User: The target is a Clostridium protein containing a helix-turn-helix conjugative transposon-like domain: MISLYEFIKRAKFGDKESLEYLILKFKPIIGSISRRLNMEYAKTDMIIFFIELVKNMNIDNIKNLSDGALVKYIRKIST

The starting binder is a nanobody: QVQLQESGGGLVQPGGSLRLSCAASGSTSSIYIMGWYRQAPGKQREQVATITLLGLTDYADSVKGRFTISRDNAKNTVYLQMNSLKPEDTAVYYCNAVSLTSRGGGVGSWGQGTQVTVSS

Predicted complex (target, then binder):
């Protein structure tokens, strides 16, 4: 079973399949977070925002987080 | 750059069907997700359906079971088969593509839109 951390690391370094997994997993959360931050955002802009979020993550800071903690961390850095 | 060209919109009676097409050109090898969004007058733009490079689909609840998105990766074209159309489906339908940059970020491209009108 591949951890959420491993999906993020793979996606950050170019693995398109891992990026697809993350977009699908976080789509409901991305929608909720983006509406709170900026009502001008469209759904496609929320996906682009998420791709930039993953690109900019420091993987060393998250490598020891559980999947649940990492979900909370992603929510926190999106607000 | 990715350019998107929609076609297939028009006027149709309730219960009818339409098939939308969106052809991508330009830097198409970087395209990751394609999809359809719609906007009715006075309303916010909403996702209708998206499809990833691997064929994973996502639909708005209001269109599940009636609309089908499909993708021809060789032609860089996405289709929206719209069946059992309702007056509530009346909107401008926009094609969207999300591409990955060489730096690993994302960039979106939009078509000009095609009008779908469902009316007696």
């Amino acid at each position: 079973m591949i951890s959420l951390y491993e999906f993020i690391k793979r996606a950050k370094f170019g693995d398109k399949e891992s990026l697809e997994y993350l977009i699908l997993k976080f789509k409901p959360i991305i929608g909720s977070i983006s509406r709170r931050l900026n009502m001008e955002y469209a759904k496609t802009d929320m996906i682009i925002f998420f791709i930039e979020l993953v690109k900019n993550m420091n993987i060393d800071n998250i490598k020891n987080l559980s999947d649940g903690a990492l979900v909370k961390y992603i929510r926190k850095i999106s607000t | 750059q990715v350019q998107l060209q929609e076609s297939g919109g028009g006027l149709v009676q309730p219960g009818g069907s339409l098939r939308l097409s969106c052809a991508a050109s330009g830097s198409t090898s970087s395209i990751y997700i394609m999809g359809w969004y719609r906007q009715a007058p006075g309303k916010q733009r909403e996702q209708v359906a998206t499809i990833t490079l691997l064929g994973l689909t996502d639909y708005a609840d209001s269109v599940k079971g009636r609309f089908t998105i499909s993708r021809d990766n060789a032609k860089n074209t996405v289709y929206l088969q719209m069946n059992s159309l309702k007056p509530e489906d009346t909107a401008v339908y926009y094609c969207n593509a999300v591409s990955l940059t060489s730096r690993g970020g994302g960039v979106g491209s939009w078509g000009q839109g095609t009008q779908v009108t469902v009316s007696s």

What is the site like?

Advisor: It is mostly helical. The target offers hydrophobic Leu19, Ile23, Ile47, Ile48 and Ile51, along with polar Thr44 and charged Lys16, Glu20, Lys43, Glu52 and Lys55. All structures and outcomes here are computed by a model that assesses the interface, not measured. Numbering runs sequentially along each chain, with no antibody scheme, and residues belong to the binder unless marked as the target's.

User: What do S102P and G105K do in the CDR3 loop?

Advisor: The starting design has no reliable placement, so the contacts of Ser102 and Gly105 are unknown. This candidate ranks lower and is dropped. Its placement is also uncertain, leaving no structural explanation.

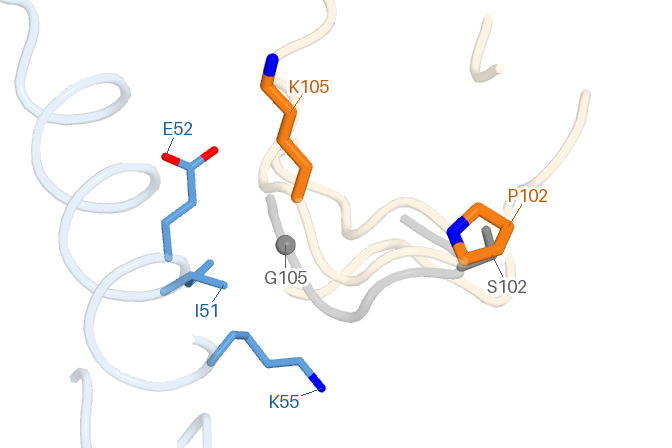
S102P and G105K are shown with target Ile51, Glu52 and Lys55, with old side chains gray, new ones orange and target residues blue. These views use one predicted model apiece and draw its polar contacts as dashes; the description keeps to bonds found in a majority of the models.

User: What about I33L in CDR1 with R103S in CDR3?

Advisor: Neither Ile33 nor Arg103 has contacts that can be trusted. The pair is predicted to bind better and becomes the best design so far. A defined pose emerges, with Leu33 against target Ile47 and Ser103 lacking a consistent partner. Leucine may fit that hydrophobic surface better, or losing a long, positive side chain may help; the two effects cannot be separated.

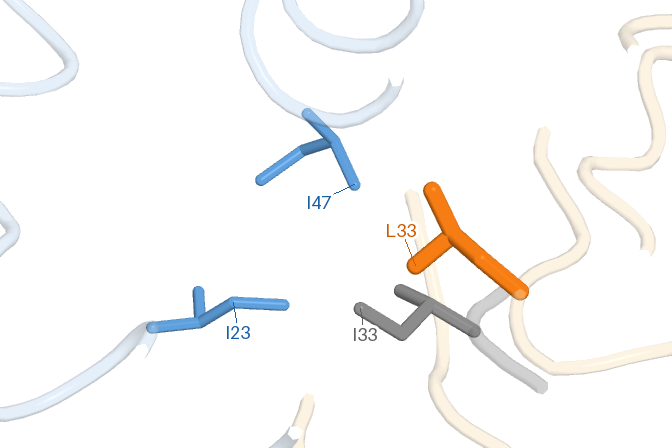
I33L is shown with target Ile23 and Ile47.

User: And L53S alone, in CDR2?

Advisor: Leu53 rests against target Lys16. Predicted binding is stronger with serine, so the edit is kept. Ser53 only grazes that lysine, which gains a hydrogen bond to the backbone of Ile31. The smaller side chain probably leaves room for this bond to form.

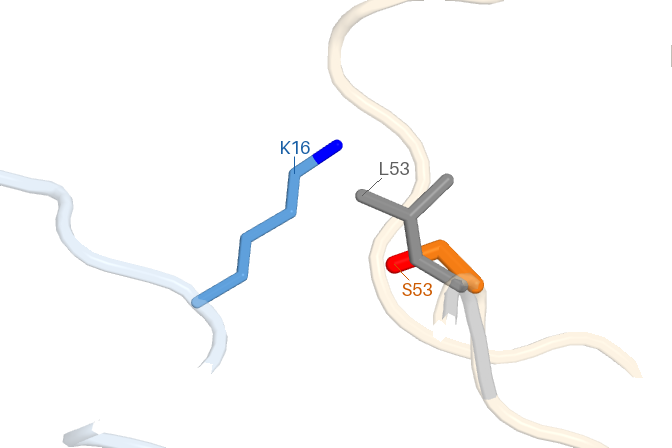
L53S is shown with target Lys16.

User: How does a candidate with Y32V, L54R, V98I and G108F fare?

Advisor: In CDR1, Tyr32 lies against target Leu19, Glu20 and Ile23, and in CDR2, Leu54 covers target Glu17 and Glu20. In CDR3, Val98 contacts target Ile48, which Gly108 just reaches. The candidate comes out behind in the prediction and is dropped. Ile98 and Phe108 add packing around target Thr44, but Val32 reaches only target Lys16 and Glu20, Arg54 hardly engages the glutamates, and Thr52 loses its hydrogen bond to target Glu20. These losses may outweigh the gains.

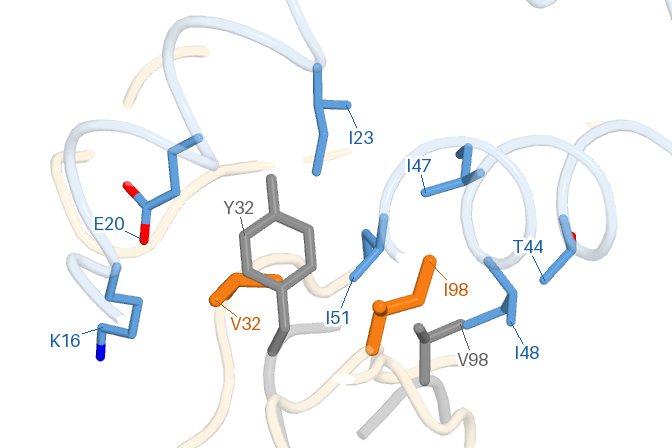
Y32V and V98I are shown with target residues including Lys16, Glu20, Thr44 and Ile48.

User: What happens with S102A and G106P in CDR3?

Advisor: Ser102 has no regular partner, while the Gly106 backbone hydrogen-bonds to target Glu52. Together the edits are predicted to destabilize the complex and are set aside. Pro106 nestles against target Ile48, Ile51 and Glu52, but proline has no backbone NH to donate, and the bond from Ser103 to target Lys55 also disappears. That trade may be unfavorable in this version of the loop.

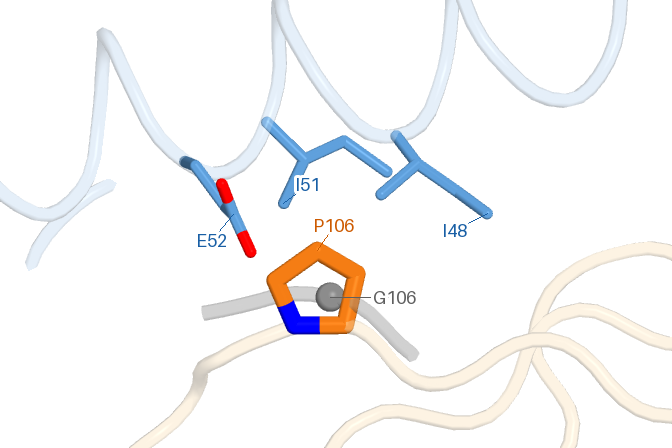
G106P is shown with target Ile48, Ile51 and Glu52.

User: And L56N in CDR2 with G108L?

Advisor: Leu56 touches target Glu20 and Leu24, and Gly108 skims target Ile48. Predicted binding is about the same, so the best design so far stands. Asn56 hydrogen-bonds to target Glu20 and Leu108 meets target Thr44. However, Asn96 loses its hold on that threonine and Asp58 loses a salt bridge to target Lys27, so the changes may cancel.

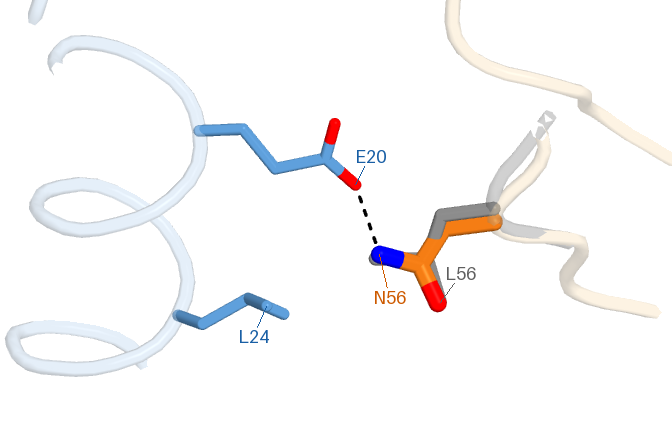
L56N is shown with target Glu20 and Leu24.

User: What about I31V in CDR1 with G105F?

Advisor: Ile31 bonds through its backbone to target Lys16, and Gly105 lightly brushes target Ile51, Glu52 and Lys55. This pair is predicted to bind worse and is discarded. Phe105 leans on target Glu52 and Lys55, but the backbone hydrogen bonds at positions 31 and 106 are gone. The added aromatic surface seems a poor substitute.

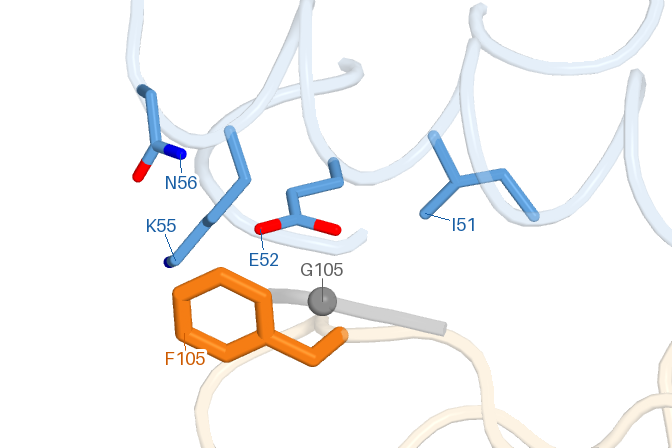
G105F is shown with target Ile51, Glu52, Lys55 and Asn56.

User: Suppose L56N is paired with S102A?

Advisor: Leu56 still sits on target Glu20 and Leu24, and Ser102 has no lasting contact. The combination ranks higher, and both edits are carried forward. Asn56 hydrogen-bonds to target Glu20, while Ala102 remains unengaged. An amide suits a carboxylate neighbor, which could explain the gain, though neither edit is tested alone. Their earlier partners may have masked a benefit.

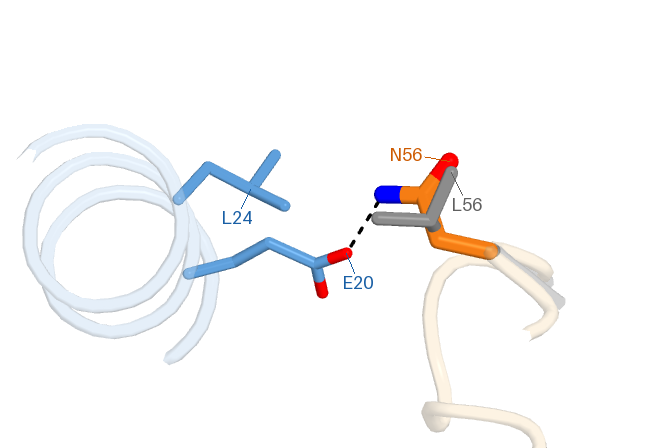
L56N is shown beside target Glu20 and Leu24.

User: What do S30E in CDR1 and N96Q in CDR3 do?

Advisor: Ser30 grazes target Lys16, and Asn96 packs against and hydrogen-bonds to target Thr44. Predicted binding is weaker, so neither is kept. The new residues make much the same contacts, while that threonine gains a bond to Tyr37 and loses contact with Trp110. These shifts do not clearly explain the result.

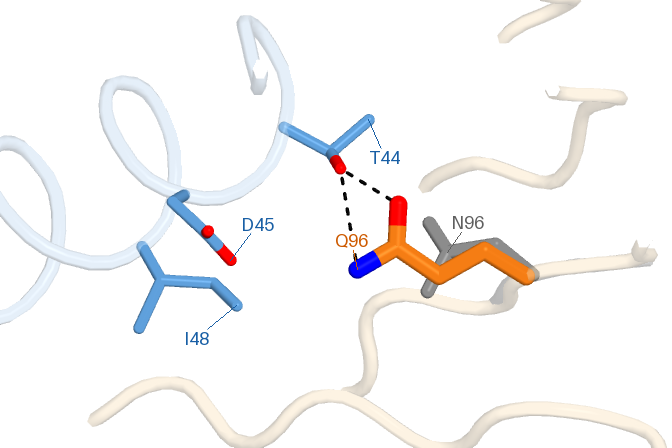
N96Q is shown with target Thr44, Asp45 and Ile48.

User: How about I31W with T52H in CDR2?

Advisor: Ile31 has its backbone bond to target Lys16, and Thr52 both touches and hydrogen-bonds to target Glu20. The candidate ranks far lower and is rejected. It has no dependable pose. Two bulky rings might crowd these close polar contacts, but neither can be singled out.

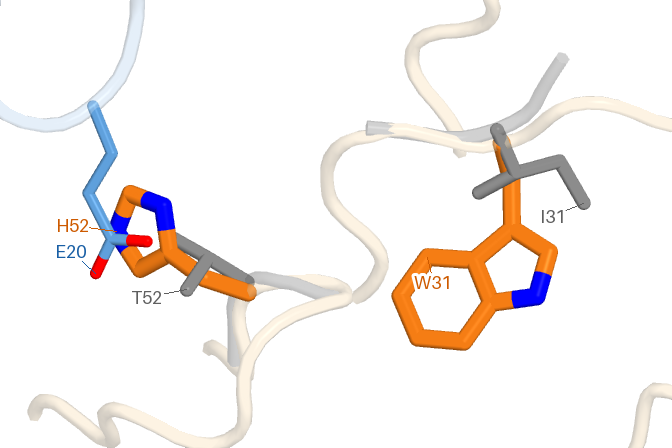
I31W and T52H are shown with target Glu20.

User: What about S29E in CDR1, with T101L, G106P and G108L in CDR3?

Advisor: The backbones of Ser29 and Gly106 bond to target Lys16 and Glu52, respectively. Thr101 has no stable partner, and Gly108 just reaches target Ile48. This candidate comes out ahead in the prediction and becomes the best design so far.

Glu29 keeps the backbone bond, and the Leu101 backbone gains one to target Lys55. Pro106 rests on target Ile51 and Glu52, and Leu108 on target Ile48. Tyr32 and Leu33 both pick up target Ile47, and Tyr32 also hydrogen-bonds to target Glu20. Fuller coverage of the isoleucines plausibly outweighs the losses, including a salt bridge from Asp58 to target Lys43. G106P and G108L each appear earlier in pairs that bring no gain, so the credit belongs to the set.

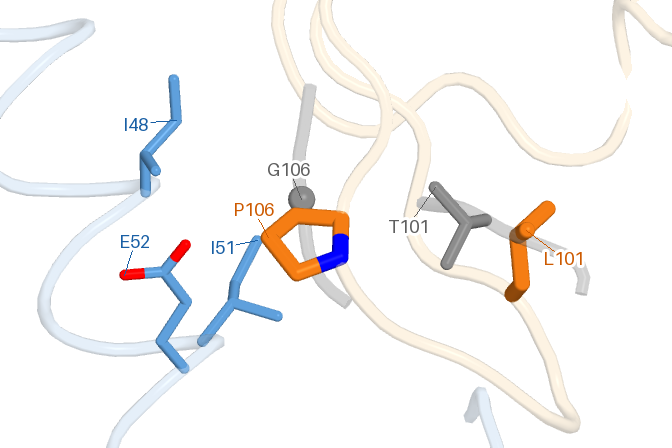
G106P and T101L are shown with target Ile48, Ile51 and Glu52.

User: And I31T, Y32R, L54I and N96R together?

Advisor: Ile31 bonds to target Lys16, and Tyr32 spans target Lys16, Leu19, Glu20, Ile23 and Ile47. Leu54 covers target Lys16, Glu17 and Glu20, while Asn96 now only brushes target Thr44. Predicted binding is far weaker, and the set is dropped. No reliable placement remains. Putting charged arginine where the tyrosine ring meets hydrophobic residues is one possible cause.

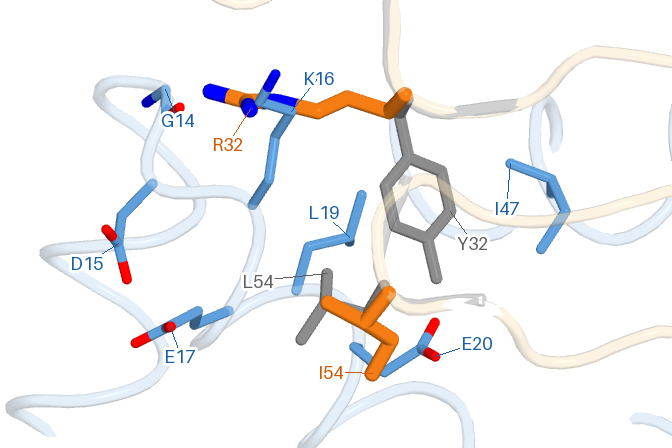
Y32R and L54I are laid onto the earlier pose, with target residues including Lys16, Glu17, Leu19, Glu20 and Ile47.

User: What does G104R do by itself in CDR3?

Advisor: The Gly104 backbone hydrogen-bonds to target Lys55. Arginine is predicted to destabilize the complex greatly, so glycine stays. Arg104 scarcely meets that lysine, Tyr32 and Leu33 leave target Ile47, and Thr50 leaves target Lys43. Charge repulsion or the loss of glycine's backbone freedom may shift the binder more widely.

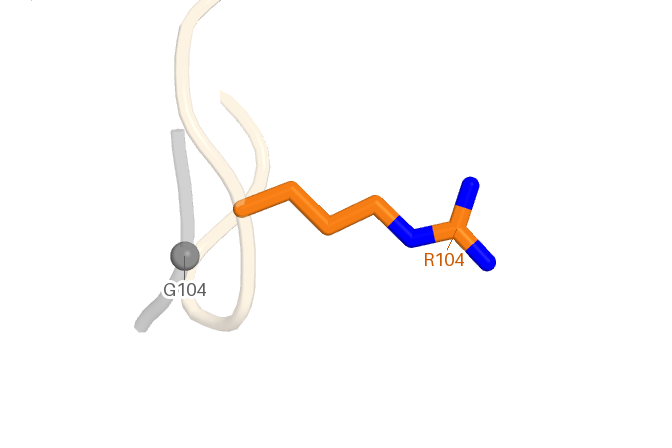
G104R is shown, with no target residue close enough to draw.

User: What about I31L and L54V?

Advisor: Ile31 bonds to target Lys16, and Leu54 lies across target Lys16, Glu17 and Glu20. The pair falls far behind in the prediction and is not kept. Leu31 preserves the backbone bond, but Val54 reaches only target Glu20. Tyr32 loses packing against target Glu20 and Ile47, as does Thr50 against target Lys43. Valine may be too short, although Leu31 could contribute.

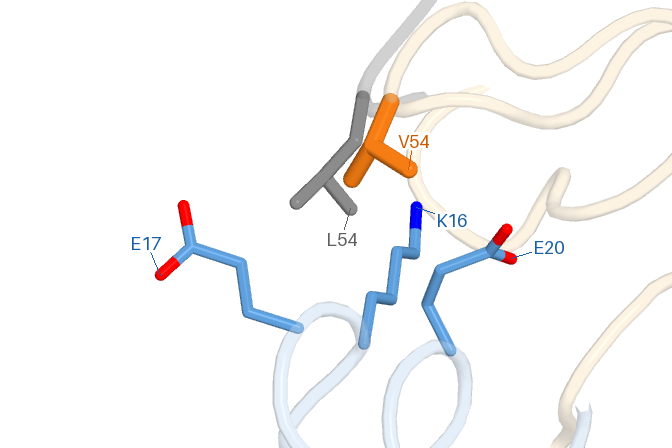
L54V is shown with target Lys16, Glu17 and Glu20.

User: And T52I alone?

Advisor: Thr52 sits against target Glu20 and hydrogen-bonds to it. The candidate is predicted to bind far worse, so threonine stays. The pose becomes uncertain. Isoleucine keeps the branching but is larger and lacks the hydroxyl, suggesting that a small hydrogen-bond donor matters here. The earlier histidine candidate fits that reading.

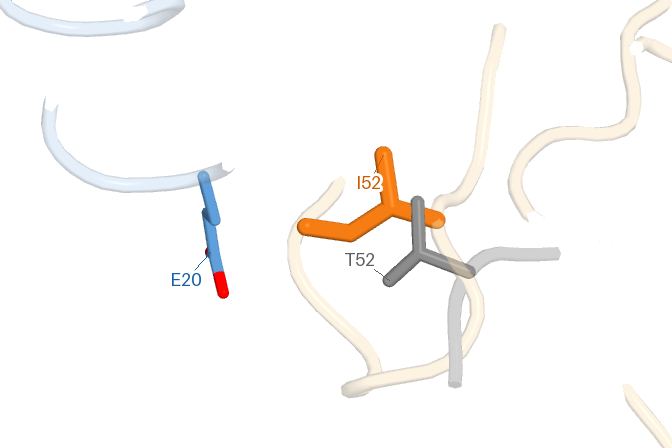
T52I is shown with target Glu20.

User: How do Y32S and L108Y fare?

Advisor: Tyr32 bonds to target Glu20 and covers a patch including target Leu19, Ile23 and Ile47, while Leu108 contacts target Ile48. The pair ranks far lower and is discarded. Its contacts cannot be assigned reliably. Losing the ring at 32 is a likely cause, since every candidate replacing it ranks lower, but all carry other edits too.

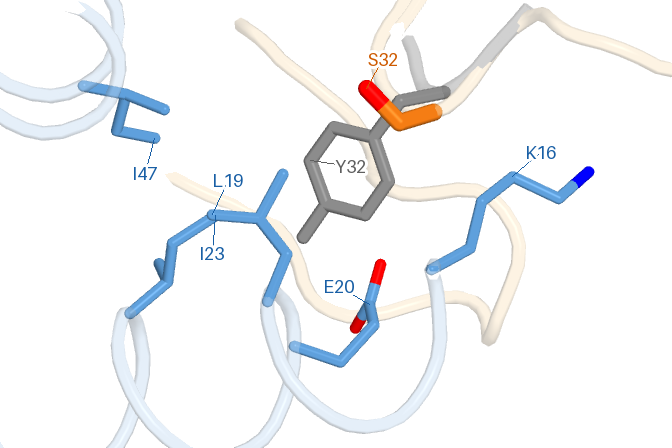
Y32S is shown with target Lys16, Leu19, Glu20, Ile23 and Ile47.

User: What about A102S with G105D?

Advisor: Ala102 lightly touches target Lys12, Phe13, Gly14 and Lys55, and Gly105 now has no consistent partner. Predicted binding is much weaker, and both edits are dropped. Ser102 is unengaged, while Asp105 forms a salt bridge with target Lys55. Tyr32 loses target Ile47, and Gln47 and Thr50 lose interactions with target Lys43. The new charge pair may come at the cost of the overall fit.

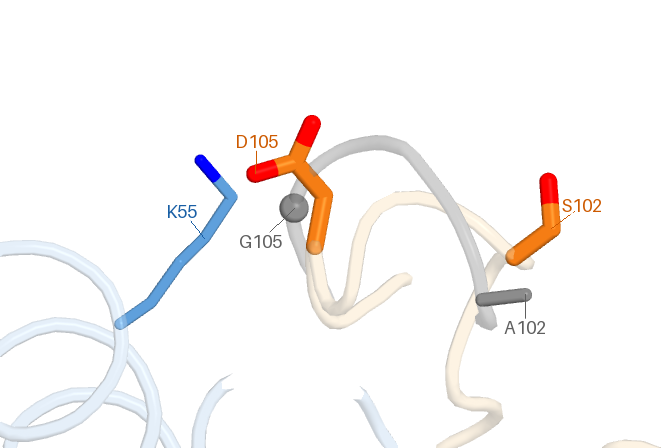
A102S and G105D are shown with target Lys55, with the old binder laid onto the new pose.

User: And G105R alone?

Advisor: Gly105 again starts without a lasting contact. With arginine, the design is predicted to bind far worse, so glycine is retained. Arg105 only skims target Glu52 and Lys55, and the same Tyr32, Gln47 and Thr50 interactions vanish. Candidates with lysine, phenylalanine, aspartate or arginine here all rank lower, suggesting that glycine's size or flexibility matters more than charge.

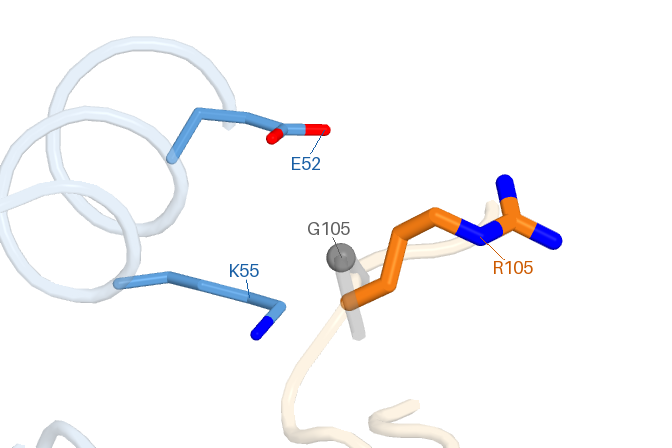
G105R is shown with target Glu52 and Lys55.

User: Which design is best overall?

Advisor: The one carrying S29E, I33L, L53S, L56N, T101L, S102A, R103S, G106P and G108L. It ranks far higher than the start, and its interface is predicted with confidence: QVQLQESGGGLVQPGGSLRLSCAASGSTESIYLMGWYRQAPGKQREQVATITSLGNTDYADSVKGRFTISRDNAKNTVYLQMNSLKPEDTAVYYCNAVSLLASGGPVLSWGQGTQVTVSS

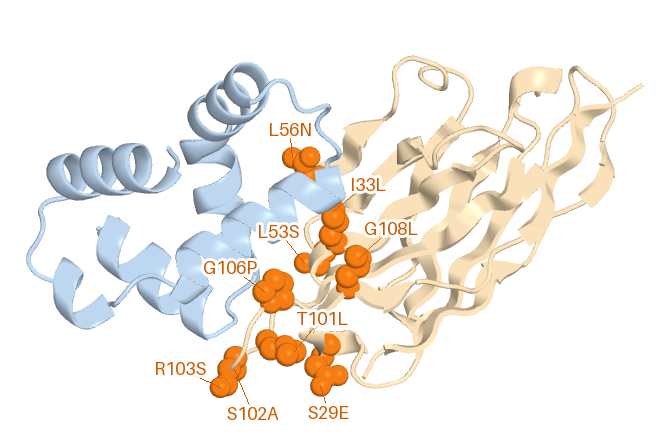
The final complex is shown with the target pale blue, the binder pale orange and side chains that differ from the start as orange spheres.

User: What does this target want from a binder?

Advisor: The predictions favor hydrophobic coverage supported by hydrogen bonds. Aromatic Tyr32 and nonpolar Leu33, Val98, Leu100, Pro106 and Leu108 cover target Leu19, Ile23, Ile47, Ile48 and Ile51. Tyr32 and Thr52 bond to target Glu20, with Leu54 packed alongside and a small residue preferred at 53. The backbone at 29 and 31 holds target Lys16, and at 101 and 104 it holds target Lys55. Framework Tyr37 and Gln47 add bonds to target Thr44 and Lys43, respectively.

The clearest things to avoid are isoleucine at 52 and arginine in place of Gly104 or Gly105. Combined edits also argue against removing the ring at 32, shortening Leu54 or adding other side chains at 105. The predictions favor preserving the packing around target Ile47 and Lys43 over gaining an extra salt bridge.